Designing a nanobody against the transposase RayT

The target is the REP element-mobilizing transposase RayT from Algoriphagus: MPQSLAKVYLHIVFSTKNRISIIQDEVRPLAQAYFVQVGANLGSFTEEIFMMPDHIHWLCTLPRTITIADLVKNVKISSSIKYKELIHRDFEWQKGYGAFSVSQSKLETVKSISKTSWRIIKN

The starting nanobody is: QVQLVESGGGLAQAGGSLRLSCAASGRTLRGFVMAWFRQPPGKEREFVAAGVGGNGRTYYADSVKGRFTISRDNAKNTVYLQMNSLKPEDTAVYYCAALDAAITLSPSGVLYWGQGTQVTVSS

The predicted pose of the binder on its target:
Amino acid sequence: MPQSLAKVYLHIVFSTKNRISIIQDEVRPLAQAYFVQVGANLGSFTEEIFMMPDHIHWLCTLPRTITIADLVKNVKISSSIKYKELIHRDFEWQKGYGAFSVSQSKLETVKSISKTSWRIIKN
Amino acid sequence: QVQLVESGGGLAQAGGSLRLSCAASGRTLRGFVMAWFRQPPGKEREFVAAGVGGNGRTYYADSVKGRFTISRDNAKNTVYLQMNSLKPEDTAVYYCAALDAAITLSPSGVLYWGQGTQVTVSS
Repeated sequence: MPQSLAKVYLHIVFSTKNRISIIQDEVRPLAQAYFVQVGANLGSFTEEIFMMPDHIHWLCTLPRTITIADLVKNVKISSSIKYKELIHRDFEWQKGYGAFSVSQSKLETVKSISKTSWRIIKN
Repeated sequence: QVQLVESGGGLAQAGGSLRLSCAASGRTLRGFVMAWFRQPPGKEREFVAAGVGGNGRTYYADSVKGRFTISRDNAKNTVYLQMNSLKPEDTAVYYCAALDAAITLSPSGVLYWGQGTQVTVSS
């Protein structure tokens, strides 16, 4: 593969099935660590991740070798399987997702907004 | 397929330090989340710390944040937990855990546990 200079940042959002609030605070750090590692193994590097009780915000890079659909599919499959063990045996993600491009120049702003929104949404 | 062996536990005074080690064999830890859990006397096992292999991100339980540090040495296939400013409530059996996040190897994602090492912190 010839050398390509591509940096594509994505803000990916998807929810638990039926938006049930099943991701509890006690498990969230380990669940986030797992998700980040799955992403890294696919070549997607995490800039920030925020797991809410019923959905996830994932700020990451798009690998040059797979589609957005394949990235989301693979992280959902792996995390769903593991989260049945770590969180709850009935854990499932909802079908569908949002994926939005983020410019490199606005990356820090998006990171700050995601942190603030996560804290506000928890209440 | 992965064996984990903890060491470094023992008796410490309040305010003291201990360093736990977790040696892995069978597979390299590069694609794994490595974590520490602990089980205080008469209580359920609880999360302590987790580290991601790809990008160095670490996650901690609130009760240990700022006092404990997880790290890894991939060349030695070993994970560490540096425990500073120890308190009597840190008394527990400490367990090393490995979460396989390699999508290309297994869809089931396997959680491996060590046998545990006792840490006792006296006043």

The site centres on a target helix running from Pro29 to Asn41. Beside it lie a loop and strand, Phe45 to Ile49, and another helix carrying Ile81, Lys82, Glu85 and Leu86. Below, target residues are always called so, and all others belong to the nanobody, numbered sequentially along its chain. Each design is made from, and compared with, the best one so far, called the template. All structures and effects on binding described here are computed predictions, and none has been measured.

1. What do Val52Ile and Gly109Arg do together? Predicted binding is much weaker. Val52 in CDR2 rests against target Ala33, Val36 and Gln37, while Gly109 in CDR3 grazes target Lys82 and Glu85. The variant has no reliable placement, so crowding by either larger side chain is only a possible explanation.

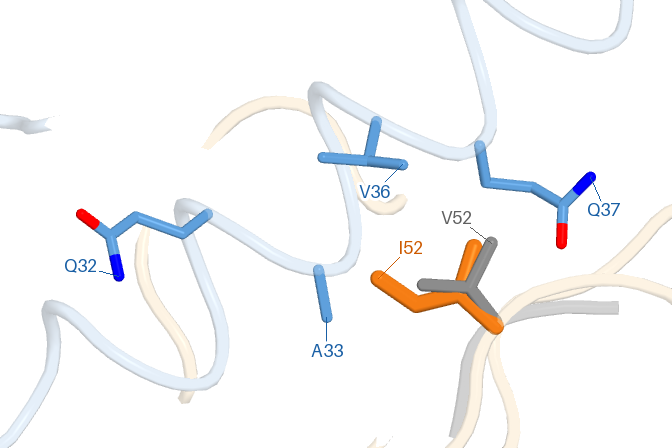
Val52Ile laid onto the template's pose near target Gln32, Ala33, Val36 and Gln37, with the old side chain gray, the new one orange and target residues blue. The close-ups each come from a single predicted structure, whose polar contacts are dashed; the text counts only contacts that most of the models share.

2. How does Ala101Arg fare? It is predicted to impair binding severely. Ala101 in CDR3 nestles among target Tyr34, Gln37 and Val38, with a backbone hydrogen bond to target Asn41. Arginine is probably too long for this space, though no dependable pose confirms it.

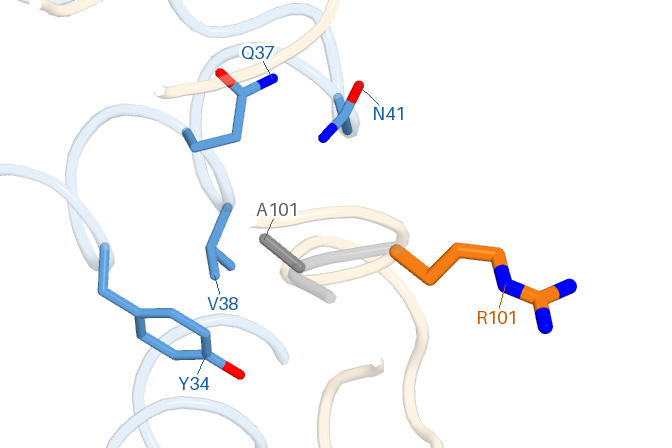
Ala101Arg beside target Tyr34, Gln37, Val38 and Asn41.

3. What comes of Gly54Arg with Leu99Gly? This design is expected to be a much weaker binder, and its position on the target is uncertain. Gly54 in CDR2 has no lasting contact, but Leu99 in CDR3 meets target Leu30, Tyr34 and Leu86. Removing that hydrophobic side chain is a plausible cause, although the arginine may contribute.

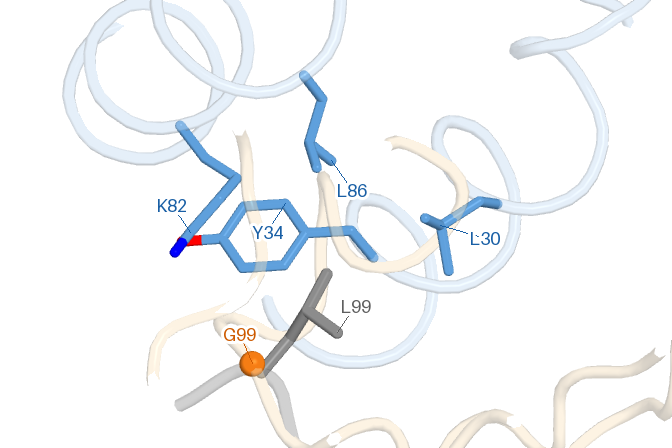
Leu99Gly laid onto the template's pose near target Leu30, Tyr34, Lys82 and Leu86.

4. What about Pro107Phe and Gly109Val, both in CDR3? The pair is predicted to improve binding, and this design becomes the template. The contacts do little to explain why. Pro107 brushes target Ile81, whereas Phe107 has no steady partner, and Val109 keeps only the faint contact with target Lys82. Leu99 trades target Leu86 for target Lys82. Replacing proline and glycine changes backbone flexibility, so the loop may settle differently.

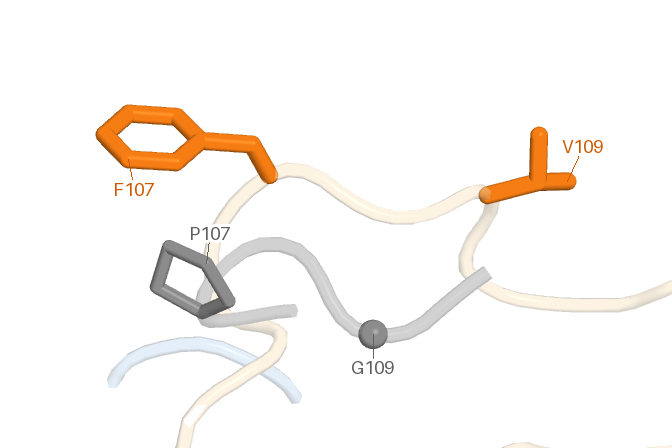
Gly109Val and Pro107Phe, with the old binder laid onto the new pose and no target residue near enough to draw.

5. What effect does Asn55Tyr have? It is predicted to diminish binding greatly. Asn55 in CDR2 lies against target Val36 and Phe45. An aromatic ring might seem suited to those hydrophobic neighbours, but no trustworthy pose emerges, perhaps because the ring needs too much room.

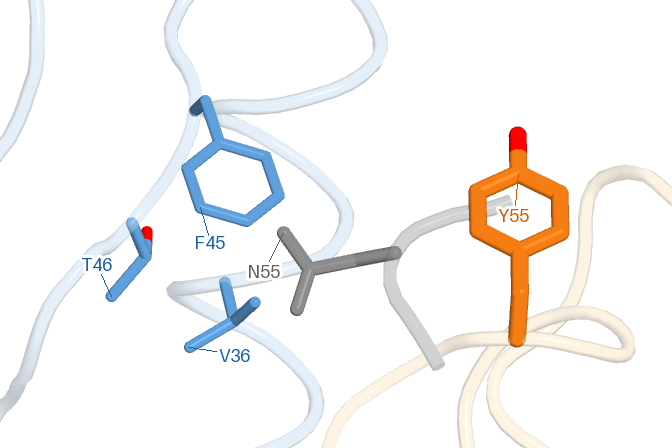
Asn55Tyr laid onto the template's pose near target Val36, Phe45 and Thr46.

6. And Val33Trp with Leu105Ile? Predicted binding is far weaker, with no settled pose. Val33 in CDR1 sits against target Ala33 and Gln37, while Leu105 in CDR3 has no consistent contact. Tryptophan may hold the nanobody off the helix, but its effect is not isolated.

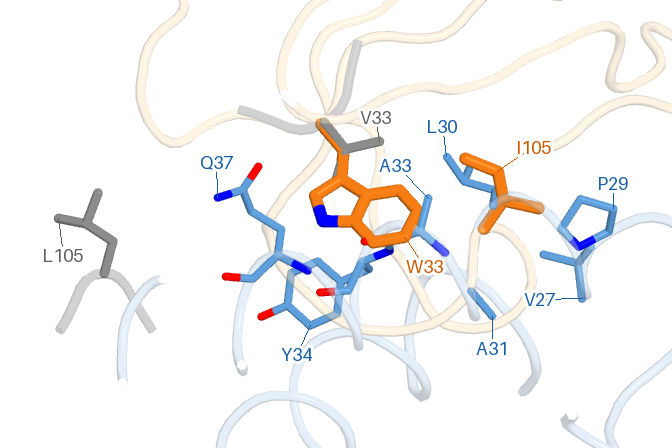
Val33Trp and Leu105Ile laid onto the template's pose, with target residues including Leu30, Ala33, Tyr34 and Gln37.

7. How do Gly31Tyr and Tyr59Lys affect binding? They are predicted to be very harmful. Gly31 in CDR1 only skims target Gln37 and Asn41, whereas Tyr59 in CDR2 covers target Pro29, Gln32 and Ala33. The variant cannot be placed reliably. A flexible, charged lysine may be a poor replacement for that flat ring, though Tyr31 could also matter.

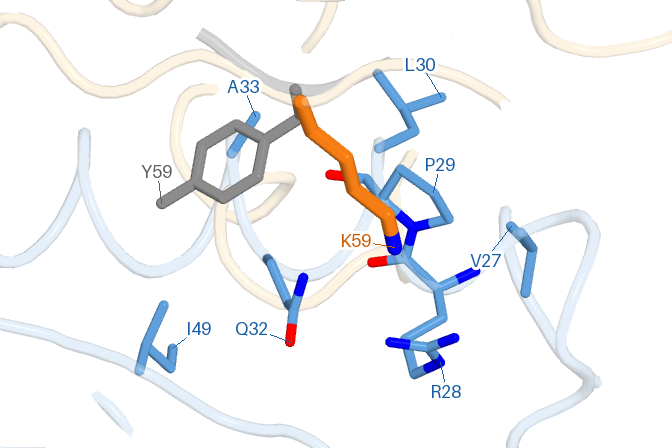
Tyr59Lys laid onto the template's pose, with target residues including Pro29, Gln32, Ala33 and Ile49.

8. What happens with Gly31His and Phe32Ser in CDR1? They are predicted to be harmless, leaving binding about the same, and the template stays. His31 leans on target Asn41 and forms hydrogen bonds with it, while Ser32 grazes target Gln37 as Phe32 does. Val109 gains a backbone hydrogen bond to target Lys82. Either these additions are worth little or losing the phenylalanine offsets them.

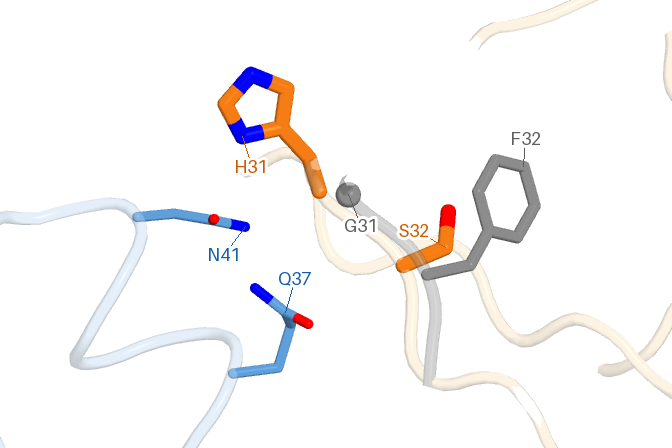
Gly31His and Phe32Ser beside target Gln37 and Asn41.

9. What do Val33Thr and Ile103Met bring? The result is expected to be a far weaker binder, with no dependable pose. In the template, Val33 contacts target Ala33 and Gln37, and Ile103 in CDR3 contacts target Val38 and Leu42. Threonine may bury a hydroxyl without a partner, or methionine may fit poorly; the two cannot be separated.

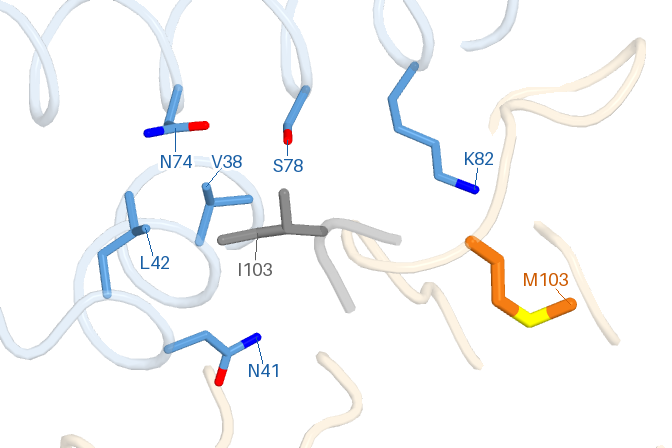
Ile103Met laid onto the template's pose, with target residues including Val38, Asn41 and Leu42.

10. How does Arg57Lys with Ile103Thr turn out? Predicted binding is stronger, making this the new template. Arg57 in CDR2 contacts target Val36, hydrogen-bonds to the backbone of target Thr46 and Glu47, and forms a salt bridge with target Glu48. Lys57 keeps only the links to target Val36 and Glu47. Thr103 loses contact with target Val38 and Leu42, while Thr104 now meets target Ser78. With contacts mostly lost, the gain is unexplained.

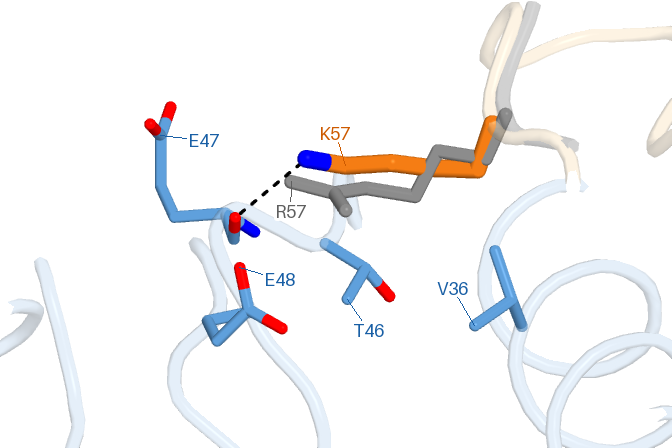
Arg57Lys beside target Val36, Thr46, Glu47 and Glu48.

11. What follows from Gly31Asn and Val52Tyr? They are predicted to impair binding greatly, and the new contacts are uncertain. Gly31 sits loosely by target Gln37 and Asn41, but Val52 fits against target Ala33, Val36 and Gln37. As in design 1, a larger residue at 52 may crowd the helix.

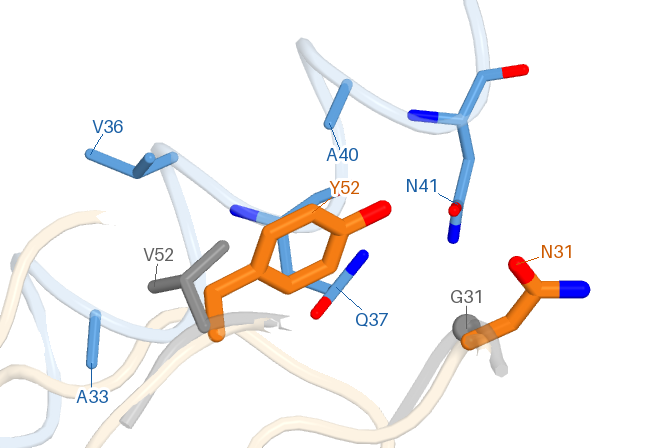
Val52Tyr and Gly31Asn laid onto the template's pose near target Ala33, Val36, Gln37, Ala40 and Asn41.

12. What does Ser108Tyr do in CDR3? Predicted binding becomes much weaker. Ser108 has no steady contact, while Tyr108 brushes target Thr116 and Trp118, outside the main site. The nanobody shifts, and Tyr59 loses target Ile49, suggesting that the ring disturbs the overall fit for little return.

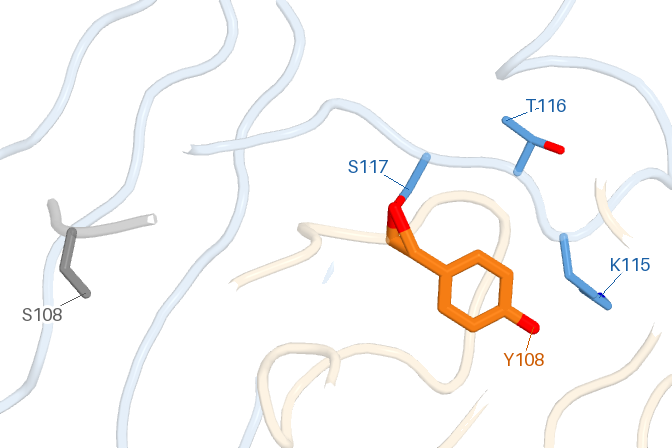
Ser108Tyr near target Lys115, Thr116 and Ser117, with the old binder laid onto the new pose.

13. How about Val52Leu with Ala101Asn? This pair is predicted to diminish binding sharply. Both positions face the central helix, Val52 at target Ala33, Val36 and Gln37, and Ala101 at target Tyr34, Gln37 and Val38. No convincing pose is found, but the result agrees with the earlier signs of limited room at both.

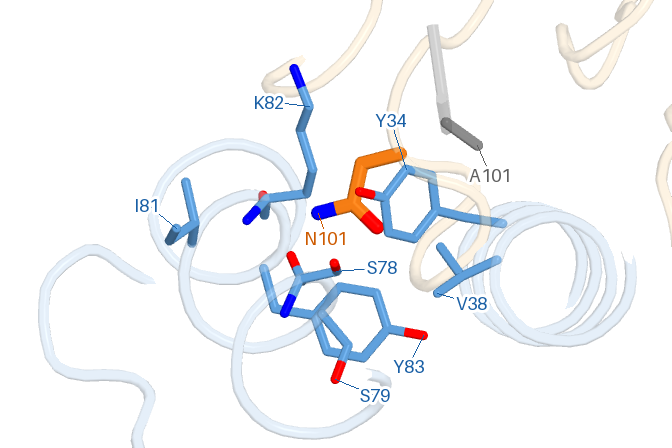
Ala101Asn laid onto the template's pose, with target residues including Tyr34, Val38 and Lys82.

14. What is the effect of Val33Ile and Asp100Asn? The design is expected to be a much weaker binder. Ile33 keeps valine's contacts with target Ala33, Tyr34 and Gln37, and Asn100 in CDR3 skims target Tyr34 and Lys82 as aspartate does. Val110 loses target Glu85. These small differences hardly explain the drop, though added bulk at 33 or lost negative charge near target Lys82 might matter.

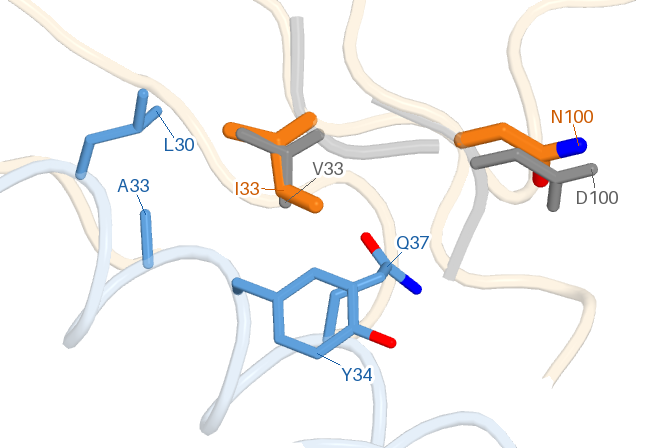
Val33Ile and Asp100Asn with target Leu30, Ala33, Tyr34 and Gln37.

15. How does Gly31Arg fare? It is predicted to boost binding and is carried into the template. Where glycine only grazes the helix, Arg31 lies against target Asn41 and makes a backbone hydrogen bond to it. Backbone hydrogen bonds also appear from Arg30 to target Gln37 and from Ser106 and Ser108 to target Lys82. These may outweigh the contacts lost by Leu99, Thr104 and Val110 with target Tyr34, Ser78 and Glu85, respectively.

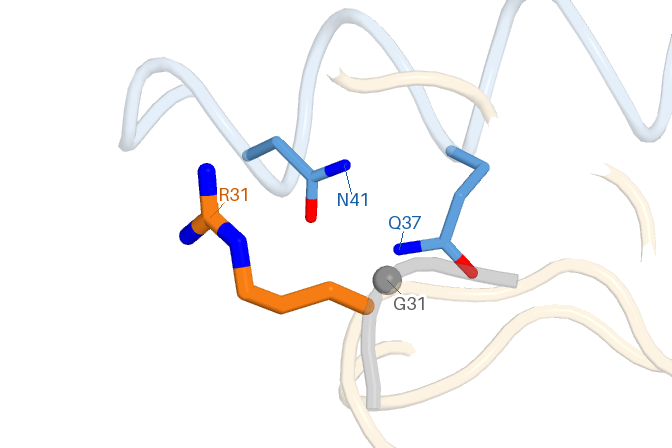
Gly31Arg beside target Gln37 and Asn41.

16. What comes of Phe32Tyr with Lys57Ile? Together they are predicted to be very harmful. Tyr32 brushes target Gln37 just as phenylalanine does. Ile57, lacking a side-chain donor, loses the hydrogen bond to the backbone of target Glu47 and only skims target Val36 and Thr46. That loss may contribute, as may Asn55 leaving target Phe45, and Ser106 and Ser108 releasing target Lys82.

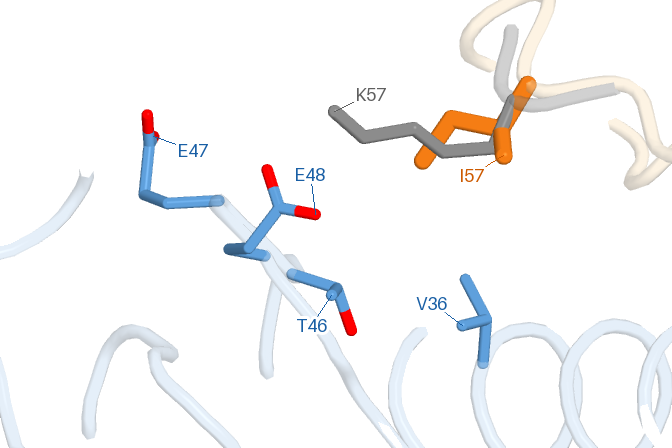
Lys57Ile beside target Val36, Thr46, Glu47 and Glu48.

17. And Gly53His with Lys57Arg, in CDR2? Predicted binding is weaker. His53 keeps glycine's backbone hydrogen bond to target Gln37, and Arg57 regains its hydrogen bond to target Thr46 and salt bridge with target Glu48. Elsewhere, Leu99 exchanges target Leu30 for target Tyr34 and Lys82, while Ser106 and Ser108 lose their bonds to that lysine. Gains at one edge may come at a cost to the other.

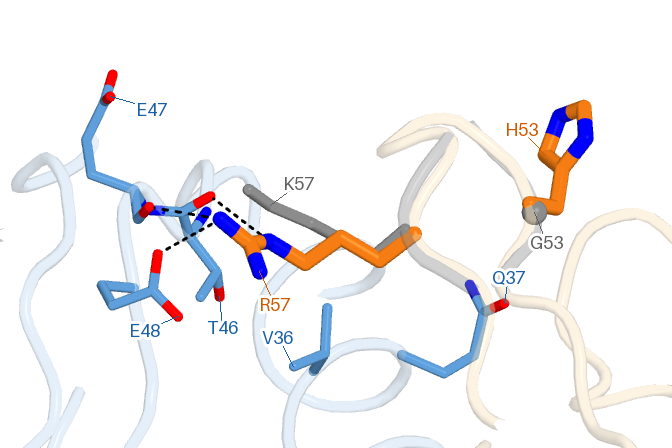
Lys57Arg and Gly53His with target Val36, Gln37, Thr46, Glu47 and Glu48.

18. What do Asn55Ile and Lys57His do? They are predicted to impair binding, so the template stays. Ile55 retains target Phe45 but loses target Val36. His57 contacts target Val36 and Thr46, and its hydrogen bond goes to the backbone of target Thr46 instead of Glu47. Histidine's shorter reach may matter, but either substitution could be responsible.

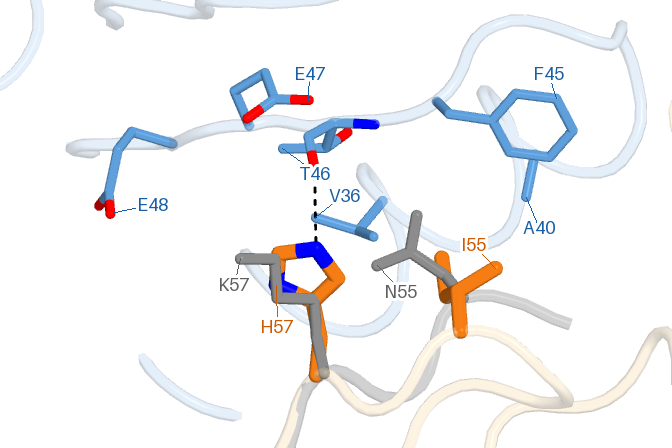
Lys57His and Asn55Ile with target residues including Val36, Phe45, Thr46 and Glu47.

The best overall is design 15, which carries Gly31Arg, Arg57Lys, Ile103Thr, Pro107Phe and Gly109Val. It is expected to be a much stronger binder than the starting nanobody, and its interface is modelled with confidence.

Its sequence is: QVQLVESGGGLAQAGGSLRLSCAASGRTLRRFVMAWFRQPPGKEREFVAAGVGGNGKTYYADSVKGRFTISRDNAKNTVYLQMNSLKPEDTAVYYCAALDAATTLSFSVVLYWGQGTQVTVSS

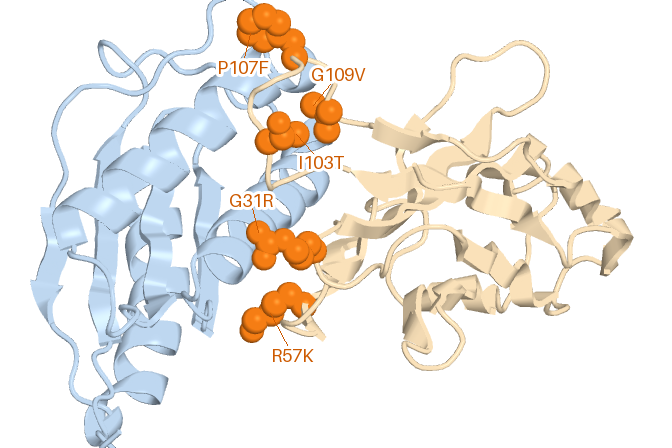
The whole final complex, with the target pale blue, the binder pale orange and side chains that differ from the start as orange spheres.

What does this target want from a binder? Along the central helix, the predictions favor compact hydrophobic side chains: Val33, Val52 and Ala101. Every design that alters one has much weaker predicted binding, although only position 101 is changed alone. Larger hydrophobic residues cover the start of the helix, with framework Phe37 and Phe47 joining Tyr59 and Leu99 around target Pro29 and Leu30.

Around this core, the predictions favor hydrogen bonds, including backbone bonds from Arg30 and Gly53 to target Gln37. Arg31, at target Asn41, is the only substitution predicted to be helpful in isolation. Lys57, which arrives together with Thr103, offers a long donor to the backbone of target Glu47, while the modestly sized Asn55 sits by target Val36 and Phe45. On the other helix, the final model places Phe107 against target Ile81 and Val109 against target Lys82, Glu85 and Leu86, with Ser106 and Ser108 making backbone bonds to target Lys82.

The predictions argue against bulk or polarity in the close-fitting core, tyrosine at 55 or 108 and, from paired substitutions only, giving up Tyr59 or Leu99. They also show that an extra hydrogen bond or salt bridge need not mean stronger predicted binding, so each addition is best judged across the whole interface.